The target is a porin family protein from an uncultured Draconibacterium species.

Target sequence: MKKIVLVLICVWLIQPGFSQQNKNSYFDQVGVMIAPGFSTVMGGDSWSGTFGFQLGIESRIYRMNENSSVYGGVLFSLQGASYEEIFSDYVSEKYAGKVTLGYISIPILYNYLSDNGFYAEAGIQPGFLISANDKLDGGESYDYKDAINSFDLAIPVGAGFWINEKLSVGARAVFGLTNINSSESYDSDQTDRNFLLLGVVRYNFKKE

Starting binder sequence: QSEFEKLQQKKAKKAHMLLRRATRKIKRNNDDDEDSKLAAYQLYLYRKKIAAAKNEEELEKYYNKFMEIYEKYEKRIKQ

Co-folded model of the target and the binder:
């Protein structure tokens, strides 16, 4: 009696679960991602790191084969850097603040998924500036959008692990390629590039 | 927001951006000379005075002094 029930349960589980032949489906692994981490600006030694994050949706947009796919997304990205200057050895007063940049970013990622659930990904990430602010410590905030280029291009590189069918954890580094300083910036002759280092949590709405 | 406050905000923002440029050039170029650092400190003080100015006469006075110091500094770093 018990052995027959176990066999029937095993057969029942095998039949529907392993006939998951997907049609040529696109946009079939839609999920949310939350990625807190660290942000800085690479441009000499005038910048310090600060908190940054990305939040949004990512989806598989093309499946090449069992282990390779292309992902696309729309993310809100909050990033930037802090600064601090000491004027001289004879005066210990400091000049400190924080530049905060908001982007809408569109990653396009090649994604390799191994059979044991590890993944690696890399691609391109155009980004479009939606806000920029410079806040002095103990002082006023300034709208900084005219000093920052509206377009940003970056290379995201990441790796992680699917804990289960819906949830992954990992890391992503985002290397800015373009100068953030606009032609209207008083620093337009200085090359500054964005950088993010993020922990990534992703949740897919549907099982594969 | 009054016309004075609009003018003050514009000049204070420009002074802030020029101060950032000056301090970044000192750090980027390893200009450790005390004359450059003193000029940056004077720019910082006048930027604070610009932000705290109470009327157009004070604002114009502090802004003109800020710009005088900045232009002398800018000539030095371009040599």
């Amino acid at each position: 009696m018990k052995k027959i029930v176990l066999v029937l349960i095993c057969v029942w589980l095998i039949q529907p679960g392993f006939s998951q032949q997907n049609k040529n489906s696109y946009f079939d692994q839609v999920g949310v991602m939350i990625a807190p981490g660290f942000s800085t600006v690479m441009g000499g030694d005038s910048w310090s790191g600060t908190f940054g994050f990305q939040l949004g949706i990512e989806s598989r947009i093309y499946r090449m084969n069992e282990n390779s796919s292309v992902y696309g997304g729309v993310l809100f990205s909050l990033q930037g850097a802090s600064y601090e200057e000491i004027f001289s050895d004879y005066v210990s007063e400091k000049y400190a603040g924080k530049v905060t940049l908001g982007y809408i970013s569109i990653p396009i990622l090649y994604n390799y998924l191994s059979d044991n659930g590890f993944y690696a990904e890399a691609g391109i990430q155009p980004g479009f500036l939606i806000s920029a602010n410079d806040k002095l410590d103990g002082g006023e905030s300034y709208d900084y959008k005219d000093a920052i280029n509206s377009f940003d291009l970056a290379i995201p590189v990441g790796a992680g692990f699917w804990i289960n069918e819906k949830l992954s954890v990992g890391a992503r580094a985002v290397f800015g390629l373009t100068n953030i300083n606009s032609s209207e910036s008083y620093d337009s002759d200085q090359t500054d590039r964005n950088f993010l280092l993020l922990g990534v949590v992703r949740y897919n709405f549907k099982k594969e | 927001q009054s016309e004075f406050e609009k003018l003050q905000q514009k000049k204070a923002k420009k002074a802030h951006m020029l101060l950032r440029r000056a301090t970044r050039k000192i750090k980027r170029n390893n200009d450790d000379d005390e004359d450059s650092k003193l000029a940056a400190y004077q720019l910082y003080l006048y930027r604070k005075k610009i932000a705290a100015a109470k009327n157009e006469e004070e604002l114009e006075k502090y802004y003109n002094k800020f710009m005088e110091i900045y232009e002398k500094y800018e000539k030095r770093i371009k040599q």

Every structure and binding outcome here comes from computed models of the complex, not from measurement.

What happens when the binder's first helix takes two substitutions, leucine 18 to alanine and lysine 27 to arginine? Predicted affinity is far lower, and both are dropped. Ala18 still touches the target's Tyr186, though with a smaller side chain, while Arg27 moves a hydrogen bond from the target's backbone at Asp45 to that at Glu84. This candidate alone cannot say which substitution is responsible.

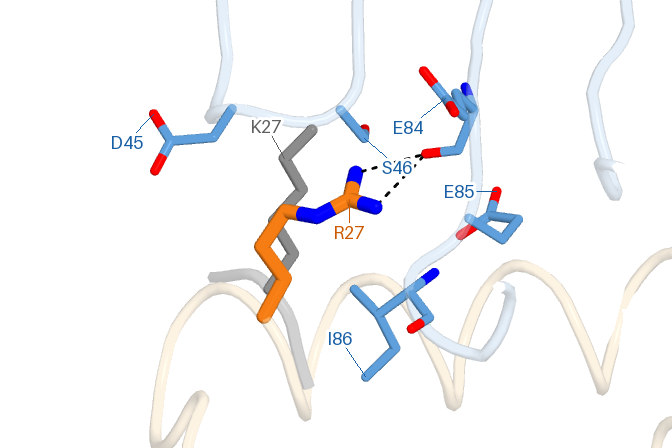
Lysine 27 to arginine near target Asp45 and Glu84, with the old side chain gray, the new one orange and target residues blue. Only one of the repeated predictions is pictured each time, with dashes for its possible hydrogen bonds; only those that persist from model to model count as bonds in the text.

How about leucine 19 to phenylalanine, on the same helix? The modelled interface deteriorates sharply, so leucine stays. Either residue lies against the target's Tyr95, but the binder's Thr23, Arg24 and Tyr41 all lose some packing. The bulkier ring may shift how the binder sits.

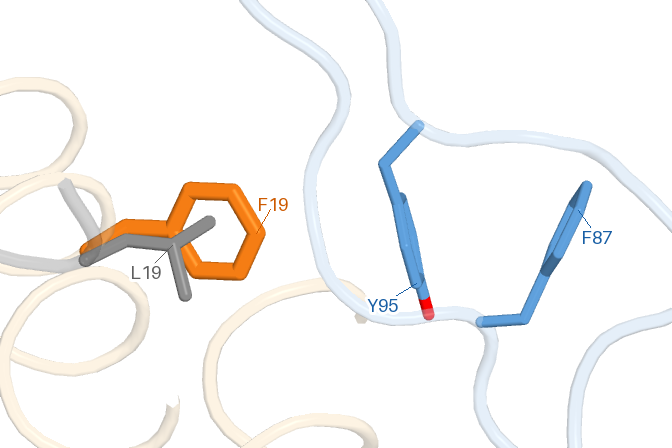
Leucine 19 to phenylalanine, beside target Phe87 and Tyr95.

What does methionine 17 to tyrosine do nearby? It is predicted to be harmless, but brings no gain and is not kept. Both side chains rest on the target's Tyr144 and Tyr186, which seem to accept a flexible chain or an aromatic ring.

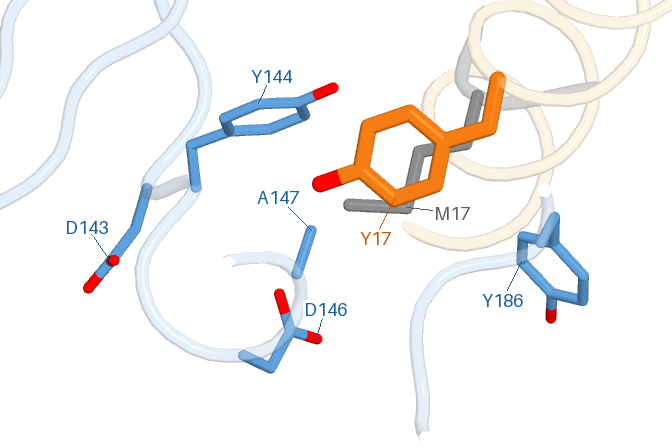
Methionine 17 to tyrosine, with target Tyr144 and Tyr186.

And arginine 21 to histidine, one turn along? This candidate outperforms the start in silico and becomes the working design. His21 gives up arginine's salt bridge to the target's Asp189, keeps the packing and hydrogen bond with Tyr186, and adds both kinds of contact with Asp187. A compact polar ring may fit this loop better than a long charged chain.

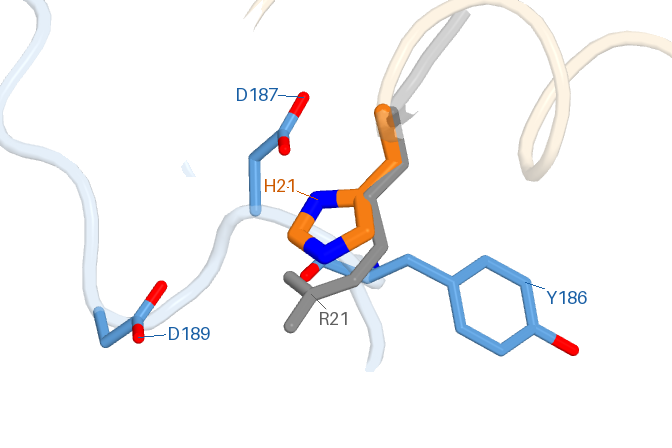
Arginine 21 to histidine, with target Tyr186, Asp187 and Asp189.

What follows from pairing glutamine 9 to tyrosine, in the first helix, with leucine 38 to valine, in the second? The modelled interface improves, and both join the working design. Gln9 only grazes the target, whereas Tyr9 lies against its Tyr142 and hydrogen-bonds to the backbone of Asp143. Binder position 38 makes no lasting contact either way, so tyrosine is the more visible explanation, although neither substitution is tested alone.

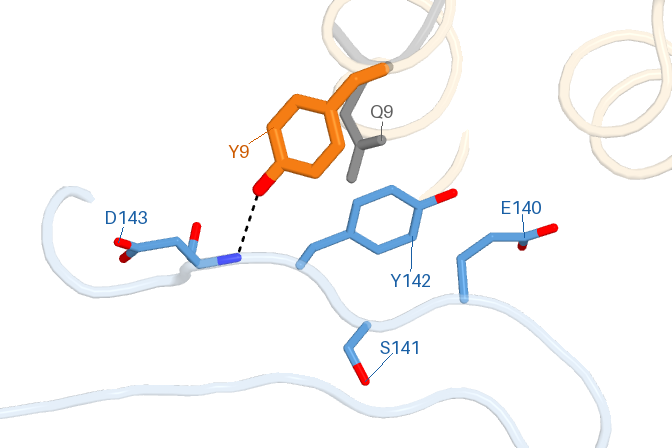
Glutamine 9 to tyrosine, beside target Tyr142 and Asp143.

How do arginine 28 to lysine and alanine 40 to leucine, one on each helix, fare together? Predicted affinity is about the same, and neither is adopted. Lys28 loses arginine's links to the target's Asp189 and Gln190, but the binder's Lys25 picks up the Asp189 salt bridge, perhaps compensating. Leu40 meets the target's Phe87, as alanine does.

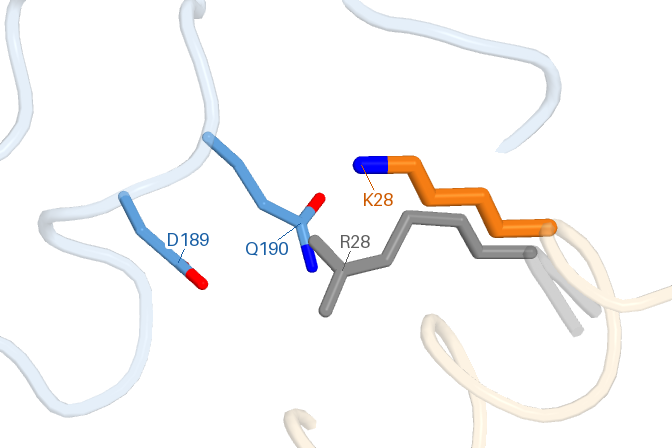
Arginine 28 to lysine, near target Asp189 and Gln190.

What about lysine 37 to glutamine, in the second helix? It is predicted to be harmless, and the working design stands. Lysine merely brushes the target's Phe87 and glutamine finds no regular partner, so there is probably little at stake.

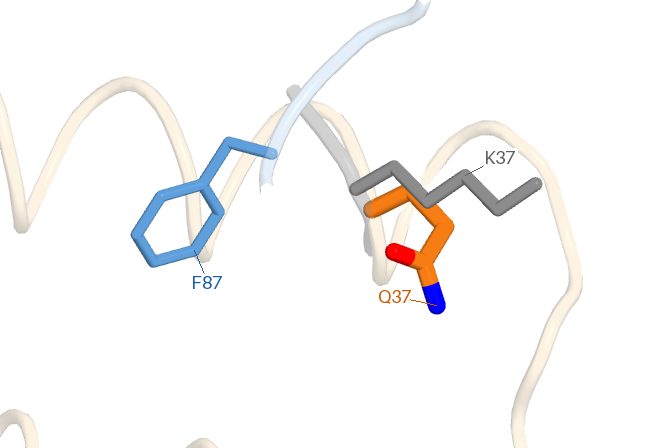
Lysine 37 to glutamine, near target Phe87.

What comes of lysine 13 to valine with lysine 14 to valine, in the first helix? The pair is predicted to be harmful and is set aside. Val13 still touches the target's Tyr142, but cannot supply lysine's salt bridge to Asp146 or its hydrogen bond to the Asp143 backbone. Val14 gains packing against the target's Tyr186. The lost polar contacts plausibly outweigh that gain, though the two effects are not separated.

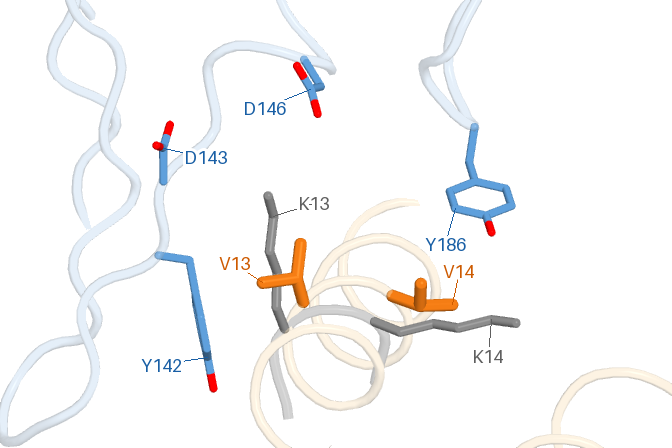
Lysines 13 and 14 to valine, with target Tyr142, Asp143, Asp146 and Tyr186.

How does the same helix take alanine 12 to serine with lysine 27 to arginine? The candidate roughly ties in silico and is not carried forward. Ser12 adds a hydrogen bond to the target's Tyr142, and Arg27 a salt bridge to its Asp45. Meanwhile the binder's Arg20 and Thr23 lose contacts with the target's Tyr95, which may offset those additions.

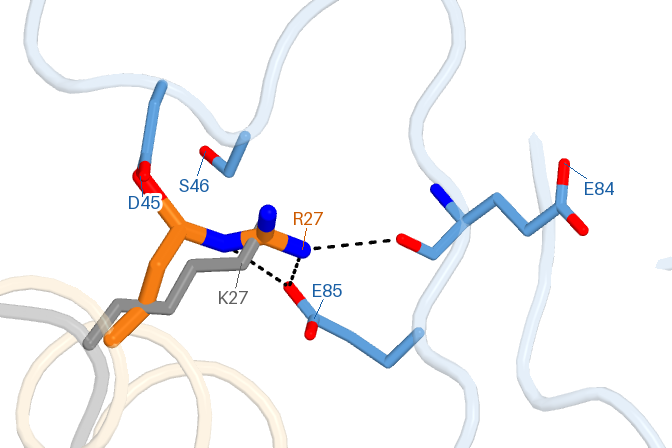
Lysine 27 to arginine, among target Asp45, Ser46, Glu84 and Glu85.

What of histidine 16 to isoleucine with arginine 24 to isoleucine, also in the first helix? This candidate underperforms severely in silico and is discarded. In the working design, His16 sits among the target's tyrosines and hydrogen-bonds to Tyr83, Tyr95 and Asp134, while Arg24 forms salt bridges with the target's Asp187 and Asp192. An isoleucine side chain can make none of these bonds. The altered binder cannot be placed reliably on the target, suggesting that at least one of these residues is an anchor.

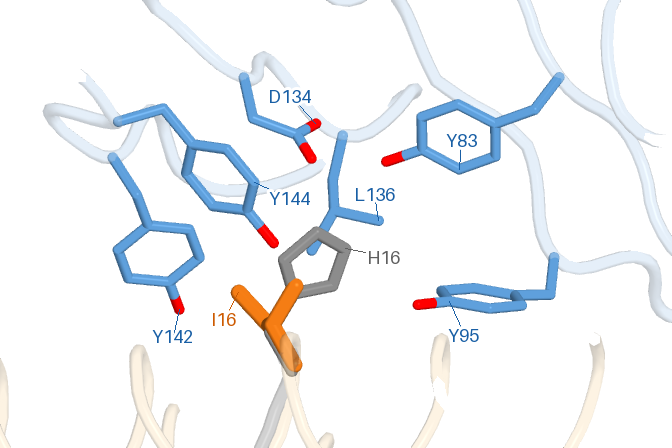
Histidine 16 to isoleucine, overlaid on the working design's pose, among target Tyr83, Tyr95, Asp134 and Tyr142.

What does lysine 27 to arginine do by itself? Predicted affinity is essentially level, so lysine stays. Arginine keeps the bonds to the target's Asp45 and Glu85 and adds contacts with Asp45, Ser46 and Glu84, to no evident benefit. This casts suspicion on leucine 18 to alanine in the first candidate, although the working design has changed since then.

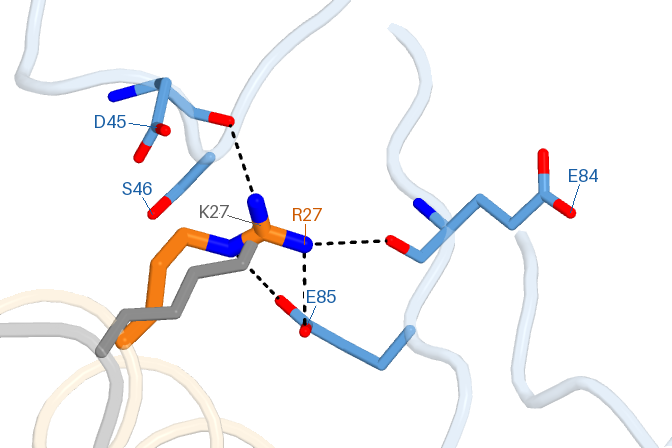
Lysine 27 to arginine, facing target Asp45, Ser46, Glu84 and Glu85.

How does alanine 51 to asparagine fare in the second helix? The modelled interface is no better or worse, and alanine remains. Asn51 reaches the target's Glu140, which alanine hardly does, and hydrogen-bonds to its Tyr142. Such a bond may only repay the cost of displacing water.

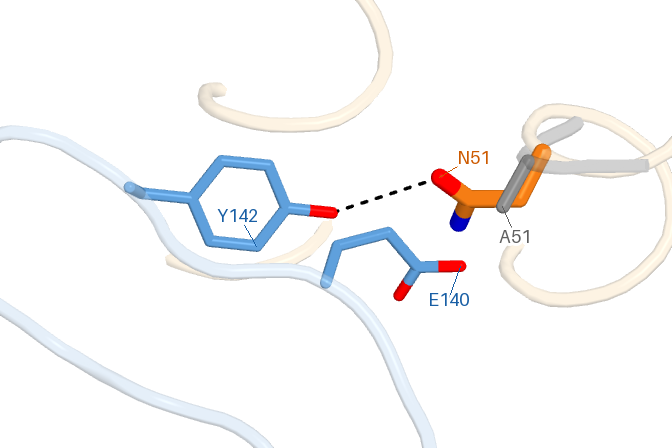
Alanine 51 to asparagine, beside target Glu140 and Tyr142.

And lysine 48 to methionine, a turn earlier? It is predicted to be harmless, but is not retained. A salt bridge with the target's Glu93 gives way to nonpolar contact with its Tyr95, apparently an even exchange once shifts elsewhere are included.

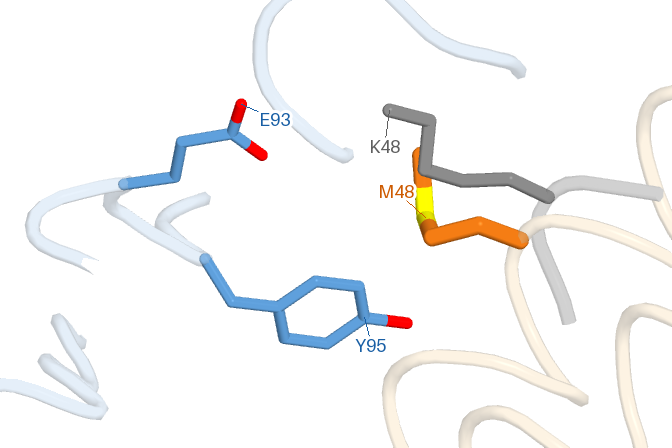
Lysine 48 to methionine, with target Glu93 and Tyr95.

What happens with leucine 18 to phenylalanine, back on the first helix? Predicted affinity is lower, and leucine is kept. Both residues lie against the target's Tyr186 and no contact is lost, so the contacts leave the decline unexplained. Alongside the earlier alanine candidate, it hints that leucine's size and shape suit this spot.

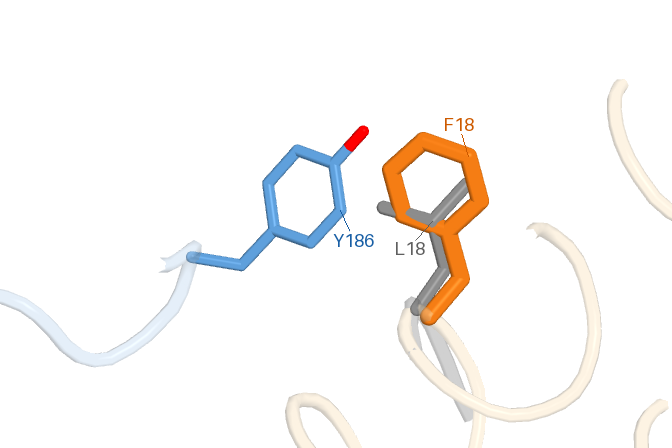
Leucine 18 to phenylalanine, against target Tyr186.

What does alanine 40 to glutamine bring to the second helix? The candidate performs about equally in silico, leaving the working design unchanged. Glutamine touches the target's Phe87 just as alanine and leucine do, so this position seems tolerant of both size and polarity.

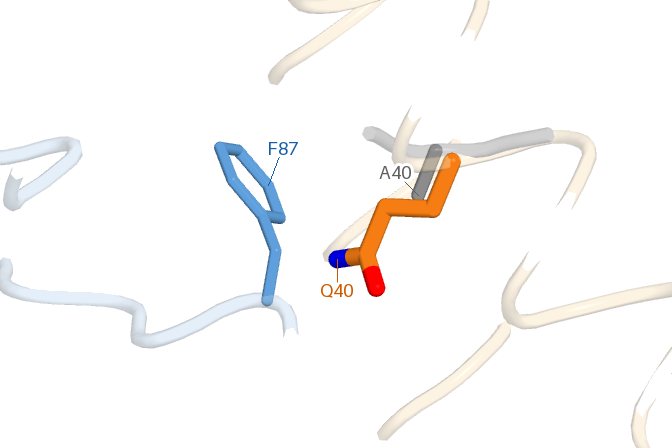
Alanine 40 to glutamine, beside target Phe87.

The best design overall carries arginine 21 to histidine, glutamine 9 to tyrosine and leucine 38 to valine. It outperforms the start in silico, and its interface is predicted with confidence.

Final binder sequence: QSEFEKLQYKKAKKAHMLLRHATRKIKRNNDDDEDSKVAAYQLYLYRKKIAAAKNEEELEKYYNKFMEIYEKYEKRIKQ

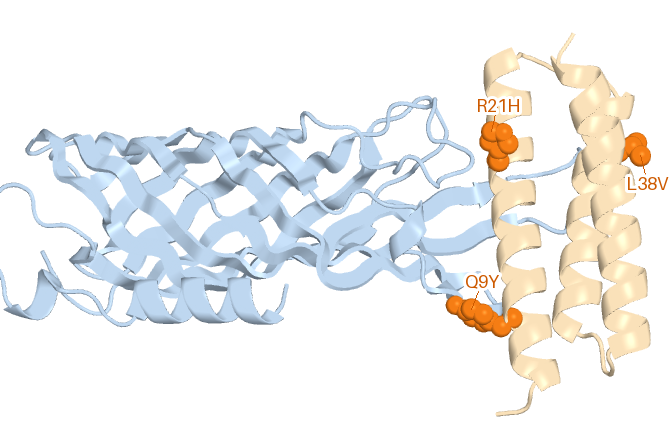
The final complex, with the target pale blue, the binder pale orange and the substituted side chains as orange spheres.

So what does this target want from a binder? The predictions favor a first helix that packs against the target's tyrosines while offering polar partners to its acidic residues. That means histidine at binder position 16 for the tyrosine cluster around the target's Asp134, and histidine at 21 for its Tyr186 and Asp187. It also means positive side chains at 13, facing the target's Asp146, and at 24, facing its Asp187 and Asp192. Tyrosine at 9 appears to extend the interface, though the evidence for positions 9, 13, 16 and 24 comes from paired substitutions. Leucine is favored at 18 and 19, while 17 accepts methionine or tyrosine. On the second helix, the binder's Tyr41 and Tyr44 cover the target's Phe87, but go untested.

The predictions disfavor phenylalanine at 18 or 19, probably alanine at 18, and branched nonpolar replacements for the pairs at 13 and 14 or at 16 and 24. The substitutions tried at 27, 28, 37, 40, 48 and 51 offer no predicted gain, even where they add contacts.